# Design review of a minibinder for a gamma carbonic anhydrase family protein

The target is a gamma carbonic anhydrase family protein from Pseudomonadota.

Target sequence: SHHSPYNKAGYPTLIGEGVTVGHGCIIHACSIGDYSLIGMGACILDGARVERHGFVSAGAVVGPGKVVGEGELWVGNPARPARTLSDKEIESLHYSADHYVRLKD

Starting binder sequence: SQDAIEVIMRHLNELQEYLQENPNATFEEAREFIRDLAREFREEVGEDEDSEEGPFNVDFFFFHMLSLVASFGIDPGDDVDELYDEFENI

Predicted structure:
Amino acid sequence: SHHSPYNKAGYPTLIGEGVTVGHGCIIHACSIGDYSLIGMGACILDGARVERHGFVSAGAVVGPGKVVGEGELWVGNPARPARTLSDKEIESLHYSADHYVRLKD
Amino acid sequence: SQDAIEVIMRHLNELQEYLQENPNATFEEAREFIRDLAREFREEVGEDEDSEEGPFNVDFFFFHMLSLVASFGIDPGDDVDELYDEFENI
Repeated sequence: SHHSPYNKAGYPTLIGEGVTVGHGCIIHACSIGDYSLIGMGACILDGARVERHGFVSAGAVVGPGKVVGEGELWVGNPARPARTLSDKEIESLHYSADHYVRLKD
Repeated sequence: SQDAIEVIMRHLNELQEYLQENPNATFEEAREFIRDLAREFREEVGEDEDSEEGPFNVDFFFFHMLSLVASFGIDPGDDVDELYDEFENI
């Protein structure tokens, strides 16, 4: 399939501390807060923000300018909030960040 | 290990295929399928009697499975933390 080239408008992509990014994601000209998880194959489009502890489900498409709130799980295309994350899920985001970095070594 | 994440990704594909083929699946039906995947996951990443990673690997596995289930509009119900406790004991 056809794929837009890199955004030449110069919008930055800002990725916070401890963010886990699944395979095959498109993350472009957006900001992603600390300890968020971007699911496999997800798309985060221009101007979108994922706040701290945001979880974007596999395959989800977060539209331009949308904000995934702190501790929210967003799903689907177009992505919509499904629920807030449980305490165990928040803990898993932090453990994933530490575990994922070590695995890359 | 790097292998655990890759195994999770393969099982996500299997769950996706199941949900696509069973569009009226209930959470209970999806949960039973996920239980089978969790047993396969444990076998593939190995049992590690001394590792604190065991419970984390299962929780992380289930985290991805639940997010995919949610993407199909299937509600896991009220007590998600209890589901994690259940799956940690598979």

All structures and binding effects described here are computed, and none has been measured.

1. The mutant with phenylalanine in place of Leu66, in the binder's third helix, is predicted to bind more weakly than the starting design. Leu66 only grazes target Arg83 and Glu89, and with phenylalanine the complex cannot be modelled reliably. The ring may be too bulky here, though no contacts are available to show it. The starting sequence remains the working design.

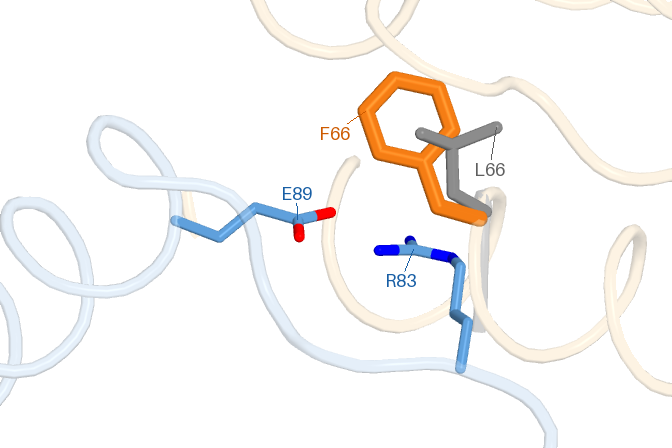
Phenylalanine in place of Leu66 beside target Arg83 and Glu89, with the old side chain gray, the new one orange and target residues blue. Here and below, any dashes link polar atoms that lie close in one sampled model; some don't hold up in repeat predictions, and the text doesn't count them.

2. According to the prediction, aspartate in place of Asn57, also in the third helix, makes the binder no better or worse at holding the target. Neither side chain makes a lasting contact, so the added charge appears to have no partner. Asn57 stays.

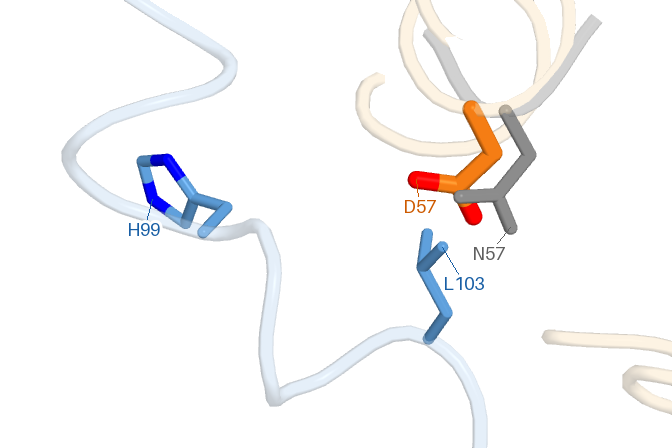
Aspartate in place of Asn57, with target His99 and Leu103.

3. Relative to the working design, tyrosine in place of Phe41, in the second helix, seems to favor complex formation. The contacts do not explain why. Neither ring settles against the target, and binder Phe56 and Phe63 lose contact with target Tyr95 and Leu85, respectively. Tyr41 enters the working design.

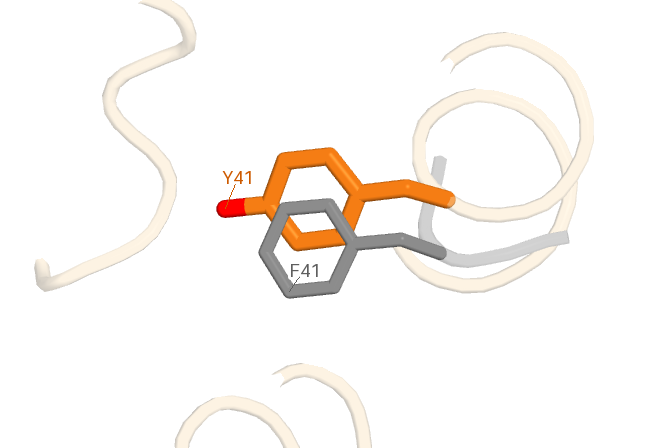
Tyrosine in place of Phe41, with no target residue near enough to draw.

4. The mutant with glutamate in place of Ile5 and alanine in place of Met9, both in the first helix, is predicted to bind more strongly than the working design. Ile5 rests against target Tyr100. Glu5 keeps that contact and also lies against target His23, hydrogen bonding to its side chain and backbone. Met9 touches target His23 and Met40, whereas Ala9 touches only Met40. A carboxylate suits the hydrogen bond donors of the His23 loop, and alanine may leave it room, but the two contributions cannot be separated. Both replacements carry forward.

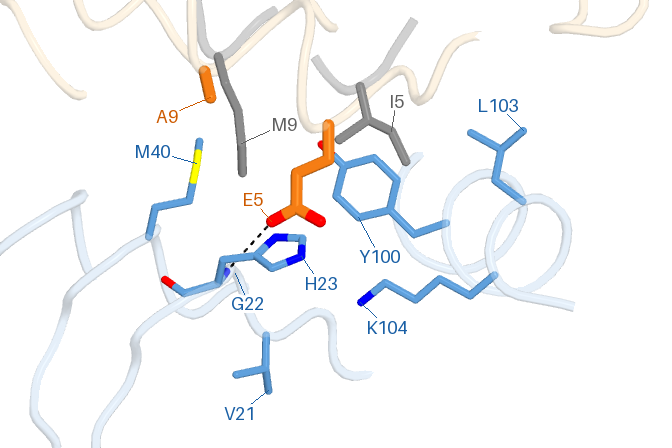
Glutamate in place of Ile5 and alanine in place of Met9, near target His23, Met40 and Tyr100.

5. Methionine in place of Phe63, in the third helix, is predicted to leave the binder's hold about the same. Both side chains sit against target Phe55, Glu89, Ser92 and Leu93, suggesting that a flexible nonpolar chain can stand in for the ring. Binder Ser67 gains a hydrogen bond to target Ser57, and binder Asp81 one to the backbone of target Asp87, while binder Phe60 leaves target Tyr95. The working design is unchanged.

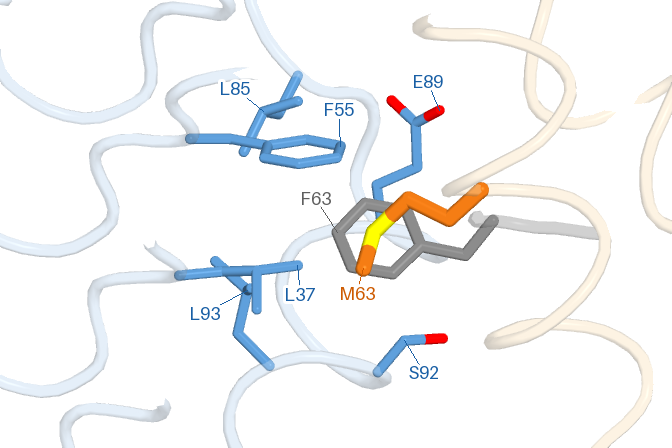
Methionine in place of Phe63, among target Phe55, Glu89, Ser92 and Leu93.

6. Glycine in place of Ser67, further along that helix, seems to disfavor complex formation. Ser67 lies against target Phe55 and makes a backbone hydrogen bond with target Ser57, whereas glycine only brushes this patch. Other contacts shift: binder Ala9 leaves target Met40, and binder Phe60 trades target Tyr95 and Ser96 for Thr20. Removing the side chain probably costs packing and may loosen the helix. Ser67 stays.

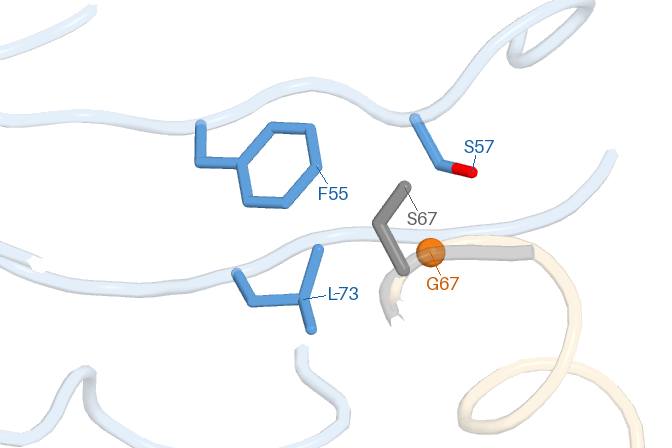
Glycine in place of Ser67, opposite target Phe55, Ser57 and Leu73.

7. The mutant combining aspartate in place of Asn57 with methionine in place of Phe63 is expected to bind on par with the working design. Binder Asn57 now touches target Tyr95, and aspartate gives that up. Met63 keeps target Phe55, Glu89 and Leu93 but not Ser92, and the hydrogen bond from binder Ser67 to target Ser57 reappears. The pair behaves much as each replacement does alone, and neither is kept.

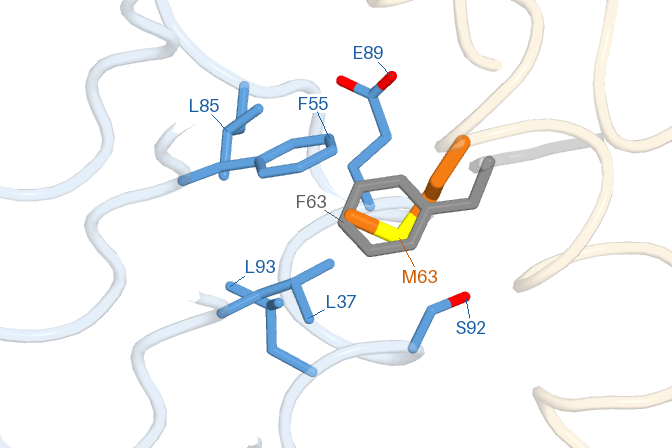
Methionine in place of Phe63 in the double mutant, with target Phe55, Glu89 and Leu93.

8. According to the prediction, glutamine in place of Phe56, in the third helix, makes little difference to the binder's hold. Phe56 has no persistent partner, while glutamine reaches target Tyr95. However, binder Asn57 loses that same tyrosine and binder Phe60 loses target Tyr100, which may cancel the benefit. The working design keeps Phe56.

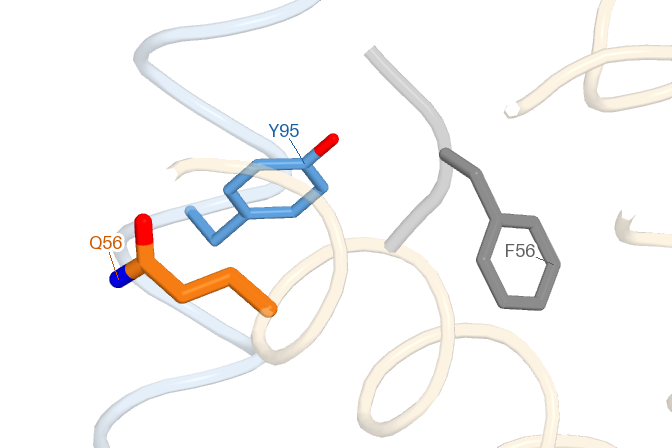
Glutamine in place of Phe56 beside target Tyr95, with the old binder overlaid on the new pose.

9. Relative to the working design, proline in place of Asn57 seems to strongly disfavor complex formation. Both residues touch target Tyr95, so the contacts do not account for the loss. Proline lacks the amide hydrogen that a helical backbone uses, and it may distort the third helix in a way that aspartate does not. It is dropped.

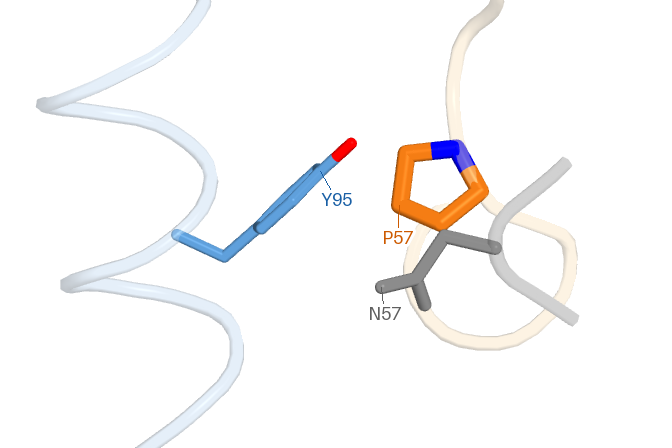
Proline in place of Asn57, beside target Tyr95.

10. The mutant with lysine in place of Ala4, methionine in place of Phe63 and glutamate in place of Ala70 is expected to bind more strongly than the working design. In the first helix, Lys4 lies against target Leu103, which alanine scarcely reaches. Met63 keeps target Phe55, Glu89 and Leu93. In the third helix, Ala70 only skims target Leu73, Val75 and Ala82, whereas Glu70 forms a salt bridge with Arg83 on a target strand. Since Met63 alone is neutral, the gain plausibly comes from this charge pair, from Lys4 or from the combination. All three carry forward.

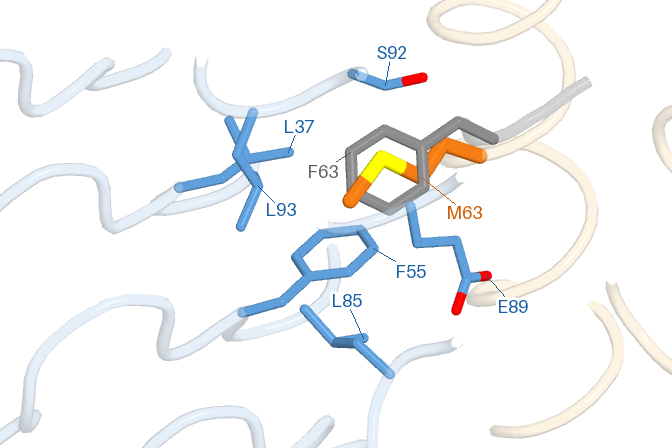
Methionine in place of Phe63 in the triple mutant, with target Leu37, Phe55, Glu89 and Leu93.

11. Arginine in place of Gln2, in the binder's opening loop, is predicted to make it no better or worse at holding the target. Neither residue stays in touch with the target, so the charge probably faces solvent. Gln2 remains.

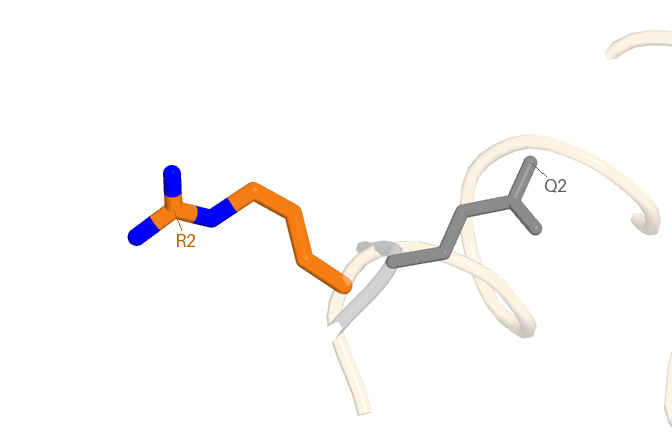
Arginine in place of Gln2, with the old binder overlaid on the new pose and no target residue close enough to show.

12. Arginine in place of Glu70, together with glutamate in place of Asp85 in the fourth helix, seems to strongly disfavor complex formation. The original residues form salt bridges with target Arg83 and Lys88, respectively, and the mutant yields no trustworthy model of the complex. Repulsion between binder Arg70 and target Arg83 is the likelier cause, since Glu85 preserves its charge, but neither is tested alone. Both are dropped.

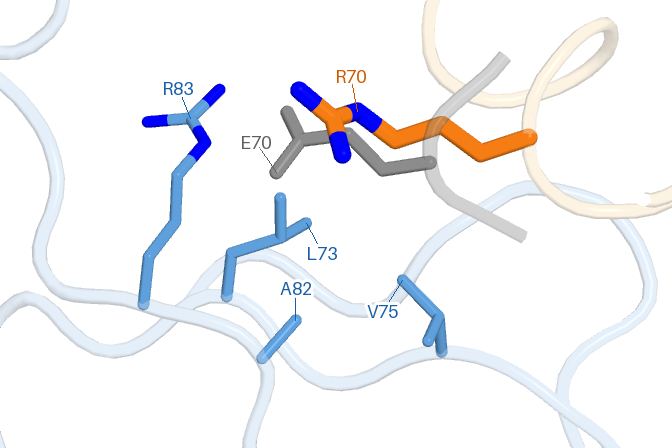
Arginine in place of Glu70, near target Leu73, Val75, Ala82 and Arg83.

13. The mutant with alanine in place of Ser67 is predicted to bind on par with the working design. Alanine keeps serine's contacts with target Phe55 and Leu73 but loses the hydrogen bonds to target Ser57. Taken with the glycine result, this suggests that having a small side chain matters more than the hydroxyl. Ser67 stays.

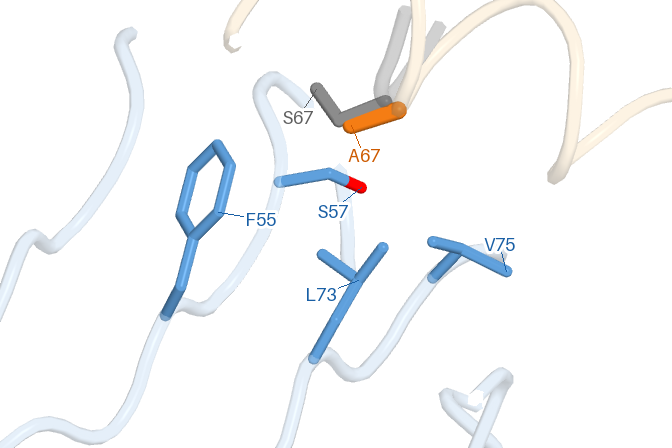
Alanine in place of Ser67, facing target Phe55, Ser57, Leu73 and Val75.

14. According to the prediction, threonine in place of Glu5 and asparagine in place of Leu66 make the binder far worse at holding the target. Thr5 still touches target His23 and Met40 but loses both hydrogen bonds to His23. Asn66 gives up leucine's faint contacts with target Arg83 and Glu89, and binder Phe60 leaves target Ser96. Threonine may be too short to reach the donors, and asparagine may weaken the third helix. Either could be responsible, and neither is kept.

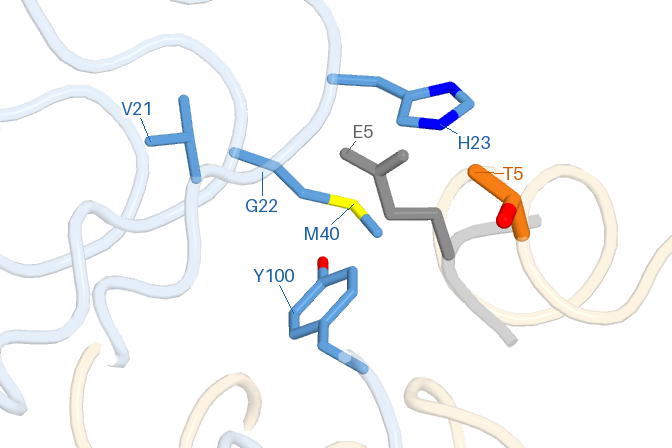
Threonine in place of Glu5, near target His23, Met40 and Tyr100.

15. Leucine in place of Phe60, in the third helix, seems to leave complex formation unaffected. Phenylalanine touches target Leu37 and Ser96, while leucine touches Ser96 and Tyr100. Either nonpolar side chain apparently covers this stretch of target helix adequately. Phe60 remains.

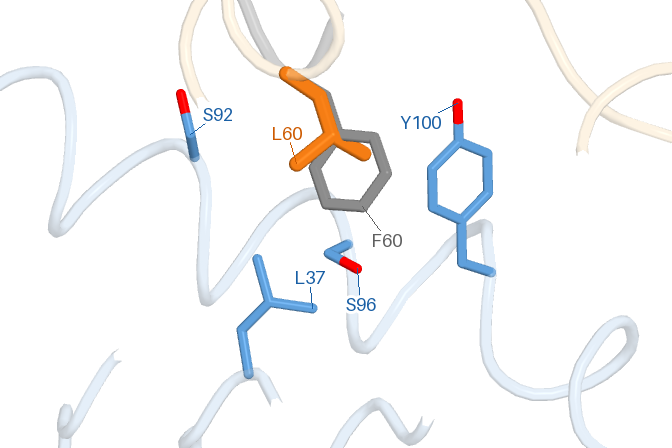
Leucine in place of Phe60, among target Leu37, Ser92, Ser96 and Tyr100.

16. The mutant with lysine in place of Leu12 and glycine in place of Ser67 is expected to bind more weakly than the working design. In the first helix, Lys12 keeps leucine's contact with target Met40 and adds Ala58, though neither offers an opposite charge. Gly67 retains the backbone hydrogen bond with target Ser57 but loses the side-chain bond and the packing against target Phe55 and Leu73. Glycine alone is unfavorable in mutant 6, so it may suffice to explain this result. Both replacements are dropped.

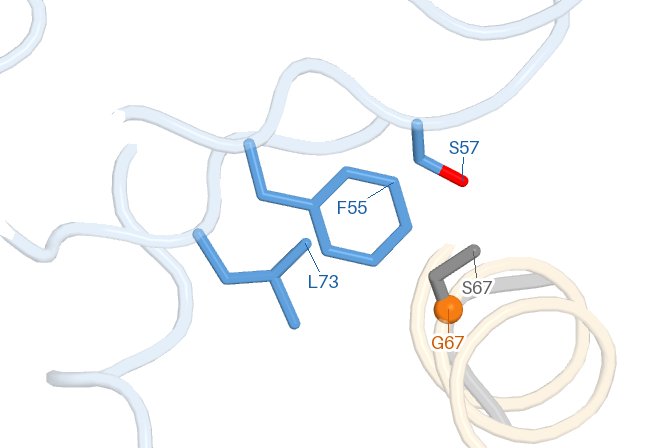
Glycine in place of Ser67 in the double mutant, with target Phe55, Ser57 and Leu73.

17. Glutamine in place of Lys4, isoleucine in place of Ser67 and proline in place of Ser71 are together predicted to make the binder's hold far worse. The original residues touch target Leu103, the Phe55 patch and Val75, respectively, and the mutant has no dependable bound arrangement. Isoleucine may crowd a site suited to small residues, and proline may disrupt the third helix, but the effects cannot be separated. The working design stands.

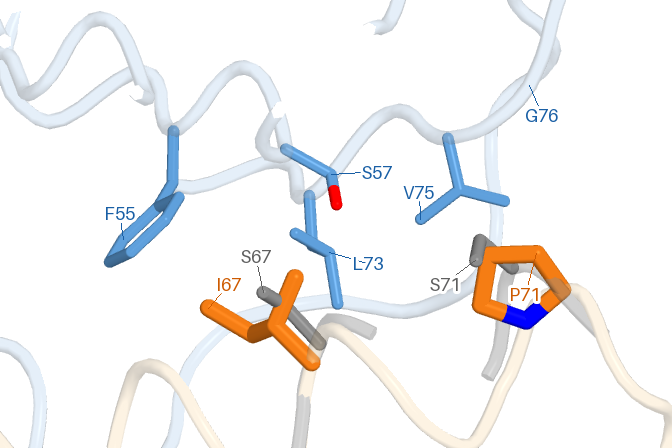
Isoleucine in place of Ser67 and proline in place of Ser71, near target Phe55, Ser57, Leu73 and Val75.

18. Relative to the working design, which now includes Lys4, Met63 and Glu70, glutamine in place of Phe56 seems to favor complex formation. Gln56 again reaches target Tyr95, where phenylalanine has no lasting contact. This time binder Asn57 gains a hydrogen bond to that tyrosine, whereas in mutant 8 it loses contact. The difference may explain the gain, and it suggests that a replacement's value depends on the surrounding sequence. Gln56 is kept.

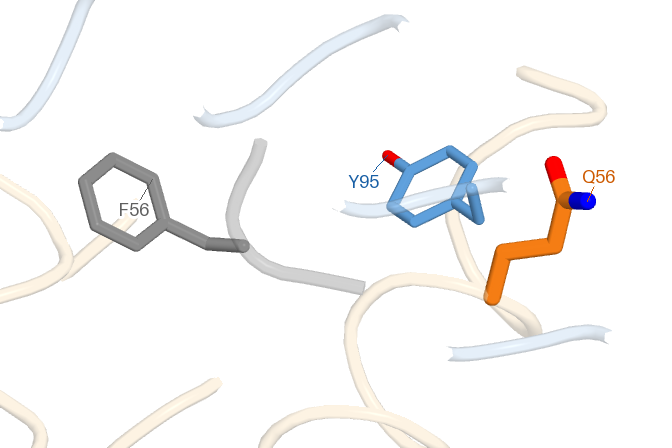
Glutamine in place of Phe56 next to target Tyr95, with the old binder superimposed on the new pose.

The best design overall is mutant 18, which carries Lys4, Glu5, Ala9, Tyr41, Gln56, Met63 and Glu70. Its interface is modelled with confidence, and its predicted binding is far better than that of the starting design.

Final binder sequence: SQDKEEVIARHLNELQEYLQENPNATFEEAREFIRDLAREYREEVGEDEDSEEGPQNVDFFFMHMLSLVESFGIDPGDDVDELYDEFENI

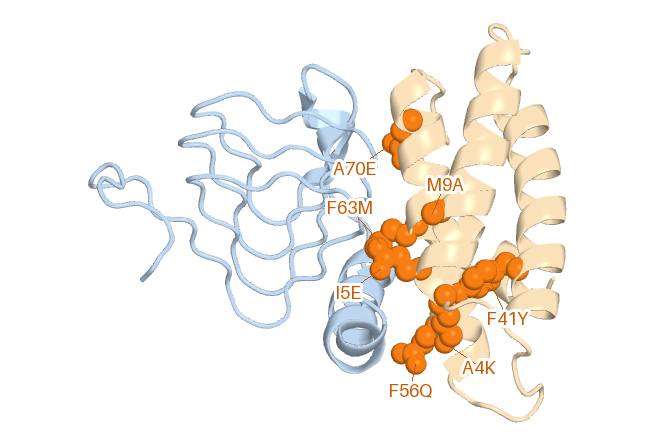
The final complex, with the target pale blue, the binder pale orange and side chains that differ from the start as orange spheres.

Against this target, the predictions favor a nonpolar center flanked by polar and charged contacts. In the binder's third helix, position 63 takes methionine or phenylalanine against target Phe55 and Leu93, and position 60 takes phenylalanine or leucine over target Ser96. Position 67 suits serine or alanine against target Phe55 and Leu73. In the final sequence, Gln56 and Asn57 meet target Tyr95, and Glu53 hydrogen bonds to target His99.

Around this center, the favored designs carry acidic side chains: binder Glu5 for target His23, Glu70 for target Arg83, and Asp85 and Glu88 for target Lys88. Support for the first two comes only from combined replacements, and the last two are present from the start. Binder Ile8 and Ala9 cover target Met40, while binder Asp81 and Tyr84 hydrogen bond to target Ser86 and Glu89, respectively. Tyr41 is favored without any direct contact.

The predictions argue against proline at binder position 57, phenylalanine at 66 and glycine at 67. Less certainly, they discourage a positive charge facing target Arg83, loss of the hydrogen bonds to target His23, and asparagine at binder position 66, isoleucine at 67 or proline at 71.